Interviewer: The target is Ethylene-overproduction protein 1-like, from Pentapetalae, possibly a single domain of it: MDDHKEAEAIAELTKVISFKPDLQLLHLRAASYDSMGDLTSTIRDCEAALCLDSSHTDTLDLYQKVQQRAKEQLPT

The starting antibody Fv, numbered sequentially along each chain, is: VH: QVHLEESGGGLVKPGGSLRLSCVASGFYFELFWMSWIRQAPGKGLEWLSYINVLENTTSNADSMKGRFTISRDNARSSLYLQVHSLRVEDTAVYYCARTQPIPPIRSMALSHWGQGTLVTVSS VL: QSALTQPPSASGTPGQRVTISCSGSSSNIGAYDVHWYQQLPGTAPKLLIYSNDKRPSGVPDRFSGSRSGTSASLAISGLRSEDEADYYCAAWDKSLKTGVFGTGTKVTVL

Designer: All structures and binding effects here are inferred by computation, not observed.

Interviewer: What does heavy-chain Gln100Glu + Pro101Val do?

Designer: The modelled interface improves, making this the best design so far. In CDR-H3, Gln100 packs against target Lys71, and Glu100 adds a salt bridge to that contact. Val101 only grazes target Tyr63 and lacks the proline's backbone hydrogen bond to target Gln67, though heavy-chain Leu31 gains one. The charge pair plausibly drives the gain, but the substitutions are not tested separately.

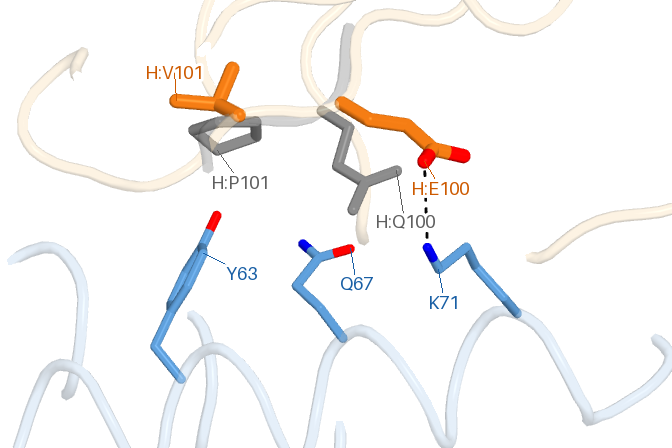
Heavy-chain Gln100Glu + Pro101Val beside target Tyr63, Gln67 and Lys71, with old side chains gray, new ones orange and target residues blue. In every panel, a dashed line is a polar contact in that particular model; a bond that most other predictions lack is treated as absent in the text.

Interviewer: Building on that, what about heavy-chain Tyr28Asn + Leu31Asp + Ser111Asp?

Designer: The modelled interface deteriorates sharply, and no reliable binding arrangement emerges. In CDR-H1, Tyr28 normally lies against target Gln73, Leu74 and Pro75, while Leu31 covers target Leu39, Thr40, Ile43 and Ala70. Small polar replacements probably suit these largely nonpolar patches poorly. Ser111 has no stable contact to lose.

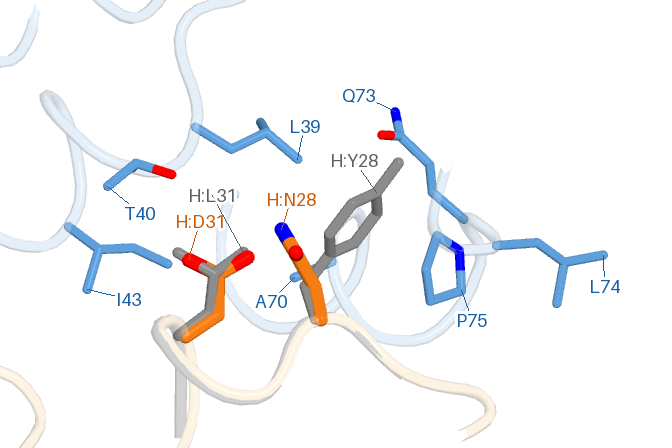
Heavy-chain Tyr28Asn and Leu31Asp, overlaid on the earlier pose, near target Leu39, Ile43, Leu74 and Pro75.

Interviewer: And heavy-chain Glu55Ser + Arg106Trp?

Designer: Here the modelled interface deteriorates, so the pair is dropped. Neither original residue holds the target steadily, nor does Ser55, and Trp106 merely brushes target Ser54. Meanwhile, heavy-chain Tyr28 and Leu31 lose hydrogen bonds, and heavy-chain Leu54 stops packing against target Glu47. The new ring seems to offer little in return.

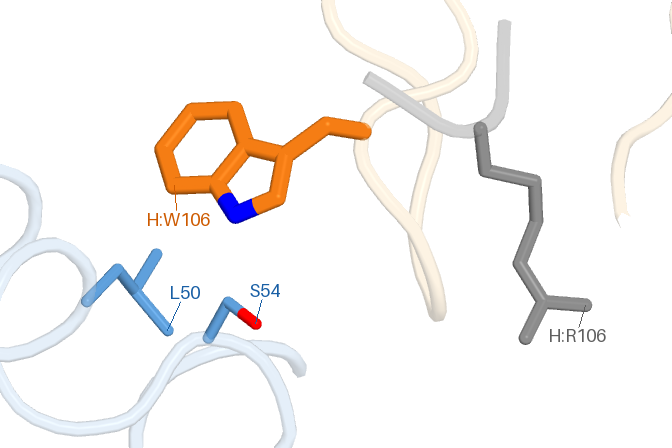
Heavy-chain Arg106Trp near target Leu50 and Ser54.

Interviewer: How does heavy-chain Gly26Gln + Leu31Arg fare?

Designer: It causes a large deterioration in the modelled interface, leaving the pose uncertain. Gly26 only skims target Leu74 and Pro75, but Leu31 sits on the patch around target Leu39 and Ile43. Variants with either charge at position 31 now fare badly, suggesting a need for a hydrophobic side chain, although losing the glycine could also matter.

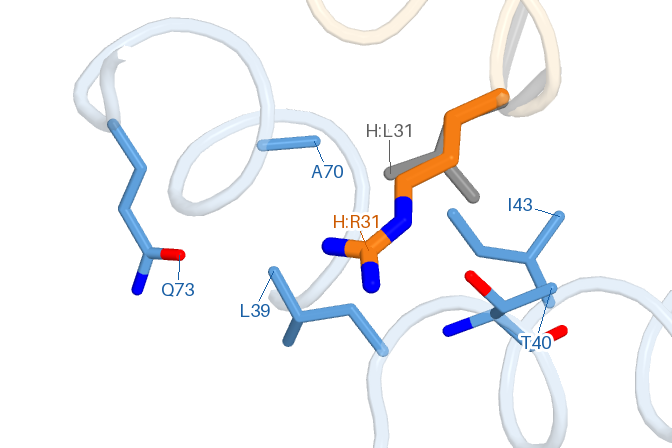
Heavy-chain Leu31Arg, overlaid on the earlier pose, near target Leu39, Thr40, Ile43 and Ala70.

Interviewer: What happens with heavy-chain Gly26Leu + Trp33Asn + Asn52Tyr?

Designer: The modelled interface deteriorates badly, with no dependable placement on the target. Trp33 ordinarily hydrogen-bonds to target Glu47, which Asn52 in CDR-H2 lightly touches. The shorter asparagine may not reach that carboxylate, and Tyr52 may crowd it. Gly26 is also replaced again, so the cause stays ambiguous.

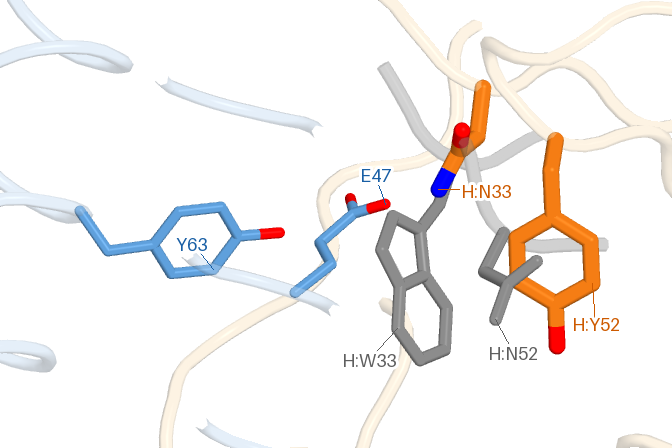
Heavy-chain Trp33Asn and Asn52Tyr with target Glu47 and Tyr63.

Interviewer: What about heavy-chain Phe29Ile + Arg106Trp?

Designer: The modelled interface improves greatly, and this becomes the best design so far. Where Arg106 has no steady partner, Trp106 now rests on target Leu50 and Tyr63, a hydrophobic surface suited to its broad ring. Heavy-chain Val101 gains packing on Tyr63 and a backbone hydrogen bond to target Gln67, although heavy-chain Tyr28 and Leu31 lose hydrogen bonds.

Position 29 makes no stable contact with either side chain. Since the same tryptophan accompanies a loss alongside Glu55Ser, context evidently matters. Ile29 might help indirectly by reshaping CDR-H1.

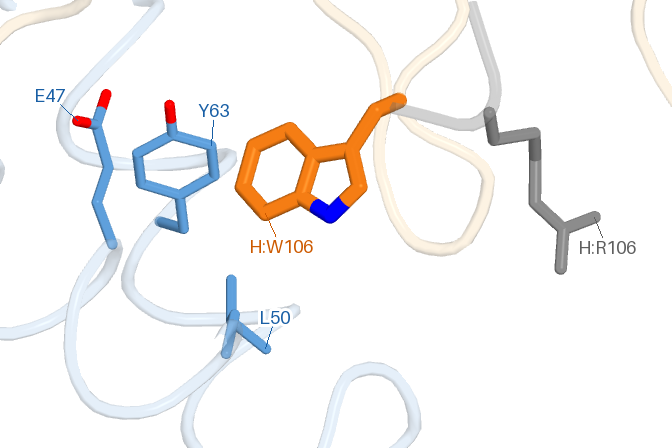
Heavy-chain Arg106Trp, with the old binder overlaid on the new pose, near target Glu47, Leu50 and Tyr63.

Interviewer: From there, what do heavy-chain Ile102Leu + Ile105Leu and light-chain Asp33Gly do together?

Designer: They improve the modelled interface, and all are carried into the best design so far. Ile105 has no consistent contact at this stage, whereas Leu105 settles against target Leu50, Ser54 and Leu60, as heavy-chain Pro103 gives up Leu60. Leucine's different branching may fit this surface better. Heavy-chain 102 and light-chain 33 make no steady contact before or after, so their contribution is unclear.

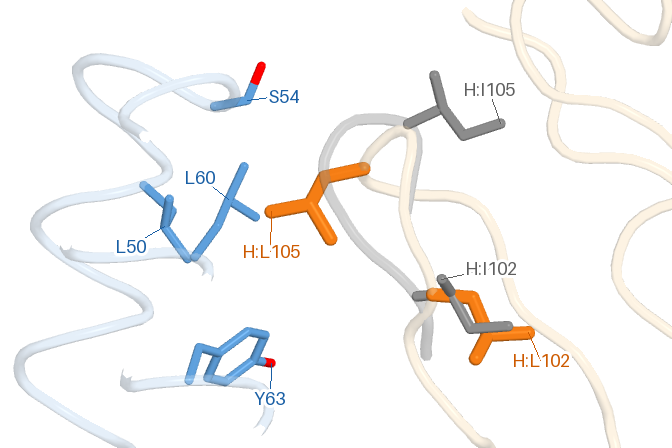
Heavy-chain Ile102Leu and Ile105Leu with target Leu50, Ser54, Leu60 and Tyr63.

Interviewer: And heavy-chain Met108Val with light-chain Thr98Ser?

Designer: The modelled interface is essentially unchanged, and neither is kept. These CDR-H3 and CDR-L3 positions do not engage the target in either form, which probably explains the tolerance. Heavy-chain Trp106 adds packing on target Glu47 without evident benefit.

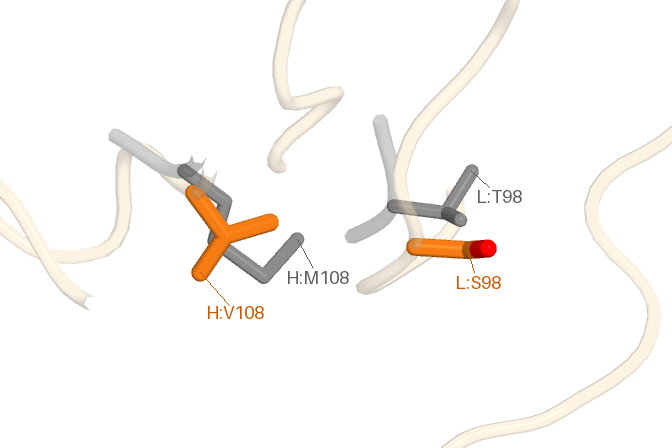
Heavy-chain Met108Val and light-chain Thr98Ser, with no target residue close enough to draw.

Interviewer: What comes of heavy-chain Gly26Leu + Phe32Tyr?

Designer: A marked deterioration of the modelled interface, which the contacts do not explain. Tyr32 retains the phenylalanine's packing on target Ala70 and Lys71 and adds hydrogen bonding to their backbone, while Leu26 grazes target Gln73, Leu74 and Pro75. Every variant replacing Gly26 fares badly, so the loop may need glycine's flexibility, but a cost from the tyrosine cannot be excluded.

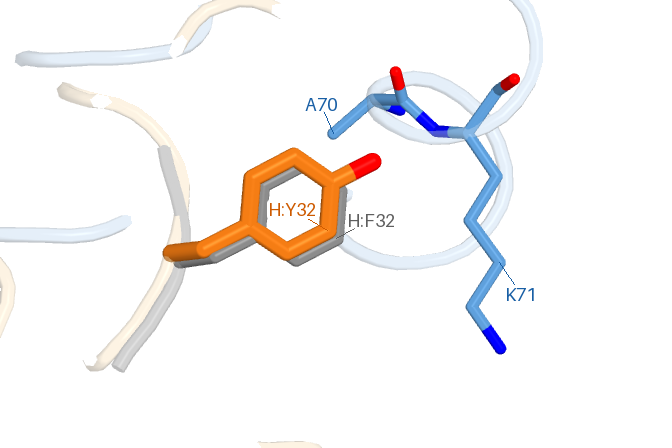
Heavy-chain Phe32Tyr beside target Ala70 and Lys71.

Interviewer: How about heavy-chain Leu54Glu + Glu100Gln?

Designer: The modelled interface deteriorates severely, and the pose becomes unreliable. Leu54 in CDR-H2 normally packs against target Arg44, Glu47 and Ala48. A glutamate there could be repelled by Glu47, despite the nearby arginine. Gln100 also removes the charge that pairs with target Lys71, but the starting design accommodates glutamine, making position 54 the likelier problem.

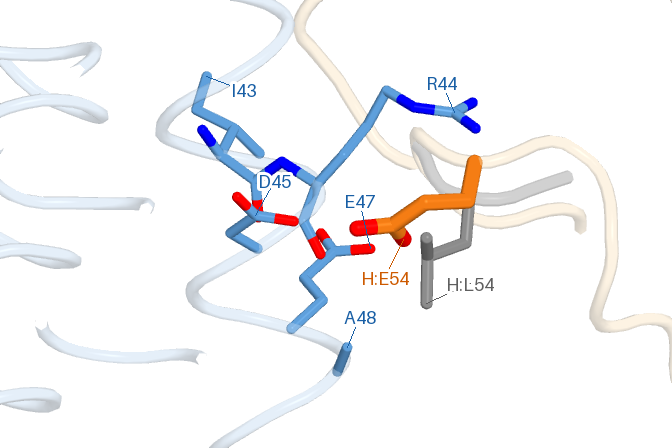
Heavy-chain Leu54Glu, overlaid on the earlier pose, near target Arg44, Asp45, Glu47 and Ala48.

Interviewer: What is the effect of heavy-chain Glu30Arg + Val101Ile?

Designer: The modelled interface deteriorates. Arg30 hydrogen-bonds to target Thr40, which Glu30 only brushes. Ile101 keeps valine's backbone bond to target Gln67 and adds packing on target Tyr63. These contacts do not account for the loss, though the charge reversal or extra bulk might carry a cost.

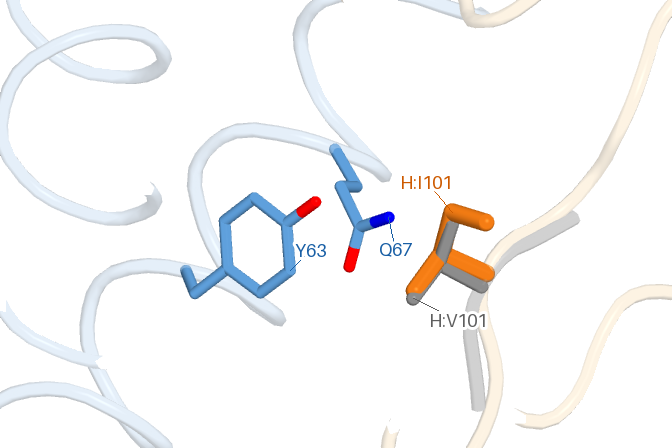
Heavy-chain Val101Ile beside target Tyr63 and Gln67.

Interviewer: And heavy-chain Met108Val with light-chain Trp92Tyr + Thr98Ser?

Designer: The modelled interface holds about level, so the best design so far stands. Adding the aromatic swap in CDR-L3 to the earlier pair makes little difference, probably because none of these positions contacts the target steadily. Heavy-chain Leu105 picks up packing on target Tyr63.

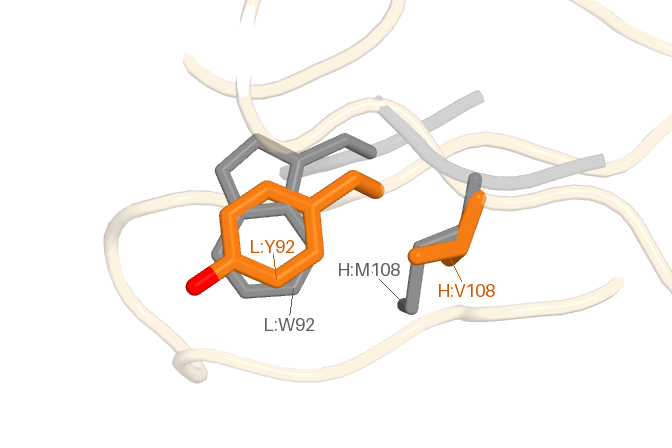
Heavy-chain Met108Val and light-chain Trp92Tyr, with no target residue near enough to show.

Interviewer: What about heavy-chain Asn56Arg with light-chain Thr98Ser?

Designer: Little changes in the modelled interface, and the variant is not adopted. Asn56 has no stable contact, the longer arginine just reaches target Cys51, and light-chain 98 remains uninvolved. Heavy-chain Val53 and Leu54 lose their backbone hydrogen bonds to target Glu47, apparently at little net cost.

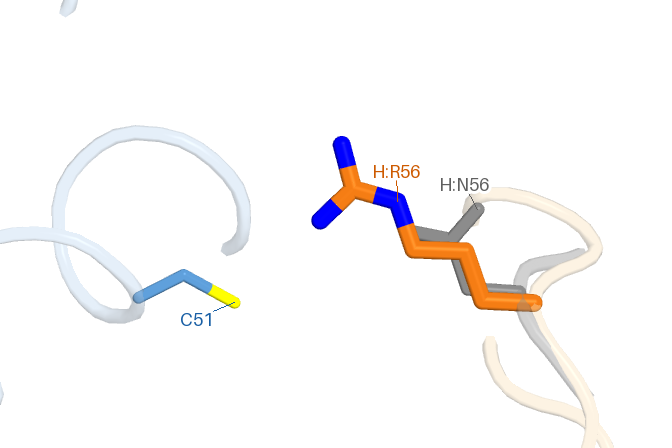
Heavy-chain Asn56Arg near target Cys51.

Interviewer: How does heavy-chain Phe32Gln + Val53Tyr turn out?

Designer: The modelled interface deteriorates steeply, with no trustworthy pose. Glutamine removes the ring lying against target Ala70 and Lys71. Val53 sits against target Ile43 and Glu47, where tyrosine may be too large. Either substitution could be responsible.

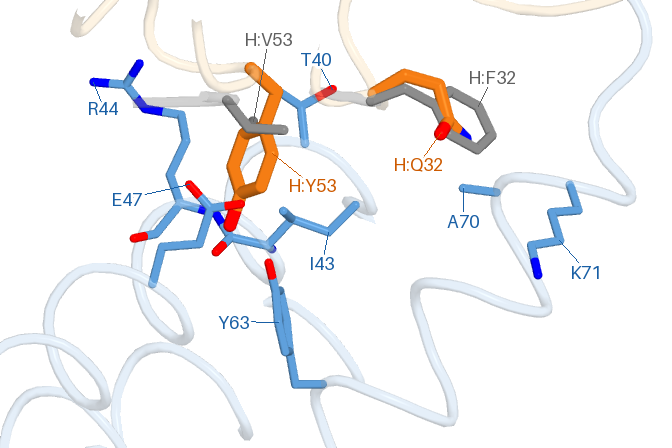
Heavy-chain Phe32Gln and Val53Tyr, overlaid on the earlier pose, near target Ile43, Glu47, Ala70 and Lys71.

Interviewer: And heavy-chain Phe32Ile + Leu105Arg?

Designer: This brings a large deterioration in the modelled interface. Ile32 keeps target Ala70 but loses Lys71. Arg105 trades leucine's packing on target Leu50, Ser54 and Leu60 for glancing contact with Ser55 and Leu60, as might be expected of a charge on a hydrophobic patch. Heavy-chain Val101 also loses its bond to target Gln67, and new packing elsewhere does not compensate.

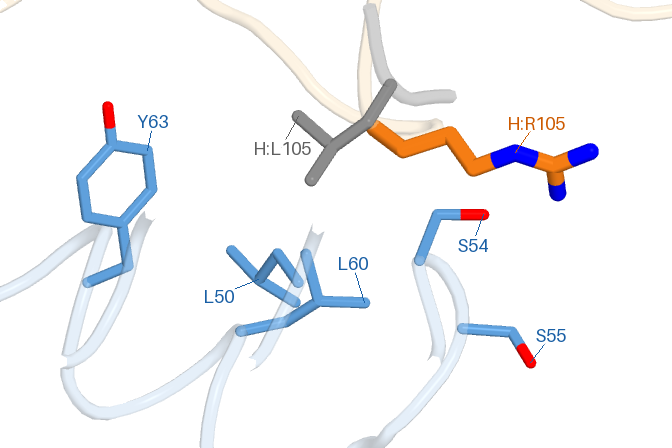
Heavy-chain Leu105Arg near target Leu50, Ser54, Ser55 and Leu60.

Interviewer: What does heavy-chain Val101Leu + Leu105Ala do?

Designer: The modelled interface deteriorates substantially. Ala105 loses leucine's hold on target Leu50, Ser54 and Leu60, presumably because it is too short. Leu101 packs against target Tyr63 but forfeits the backbone bond to Gln67, and heavy-chain Trp106 loses its packing on target Cys51.

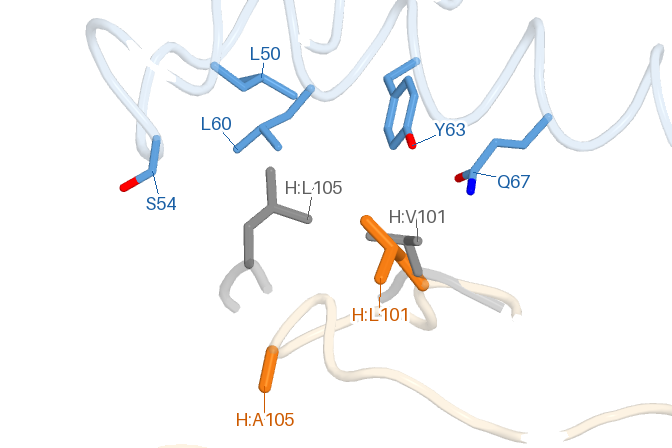
Heavy-chain Val101Leu and Leu105Ala with target Leu50, Leu60, Tyr63 and Gln67.

Interviewer: And heavy-chain Val53Trp + Leu105Pro?

Designer: Again the modelled interface deteriorates heavily, and no convincing pose remains. Tryptophan, like tyrosine, may overfill valine's place beside target Ile43 and Glu47. Proline removes leucine's reach toward target Leu50 and Leu60 and could distort CDR-H3.

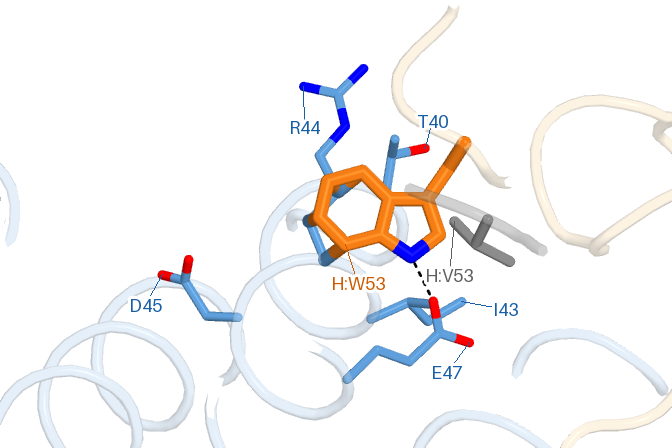
Heavy-chain Val53Trp near target Ile43, Arg44 and Glu47.

Interviewer: Which design is best overall?

Designer: The one combining heavy-chain Phe29Ile + Gln100Glu + Pro101Val + Ile102Leu + Ile105Leu + Arg106Trp with light-chain Asp33Gly. Its modelled interface is confidently predicted and greatly improved over the start: VH: QVHLEESGGGLVKPGGSLRLSCVASGFYIELFWMSWIRQAPGKGLEWLSYINVLENTTSNADSMKGRFTISRDNARSSLYLQVHSLRVEDTAVYYCARTEVLPPLWSMALSHWGQGTLVTVSS VL: QSALTQPPSASGTPGQRVTISCSGSSSNIGAYGVHWYQQLPGTAPKLLIYSNDKRPSGVPDRFSGSRSGTSASLAISGLRSEDEADYYCAAWDKSLKTGVFGTGTKVTVL

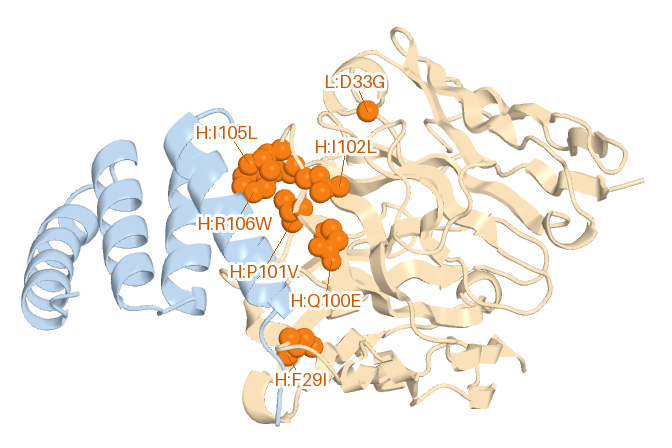
The whole final complex, with the target pale blue, the binder pale orange and side chains that differ from the start as orange spheres.

Interviewer: What does this target want from a binder?

Designer: The predictions favor an interface carried by the heavy-chain loops. In CDR-H1, that means aromatic Tyr28 against target Gln73 through Pro75, hydrophobic Leu31 on target Leu39 and Ile43, Phe32 over target Ala70 and Lys71, and Trp33 donating a hydrogen bond to target Glu47. In CDR-H2, compact Val53 and nonpolar Leu54 pack around that same glutamate.

In CDR-H3, they favor acidic Glu100 opposite target Lys71, Val101 with its backbone bonded to target Gln67, and hydrophobic Leu105 and Trp106 covering target Leu50, Cys51 and Leu60.

They disfavor charge at heavy-chain 31, 54 or 105, large rings at 53, shortening 105, enlarging 101, and replacing Gly26 or Phe32, though all these lessons come from combined substitutions. Conservative changes away from the target do little, and extra hydrogen bonds do not guarantee better predicted binding.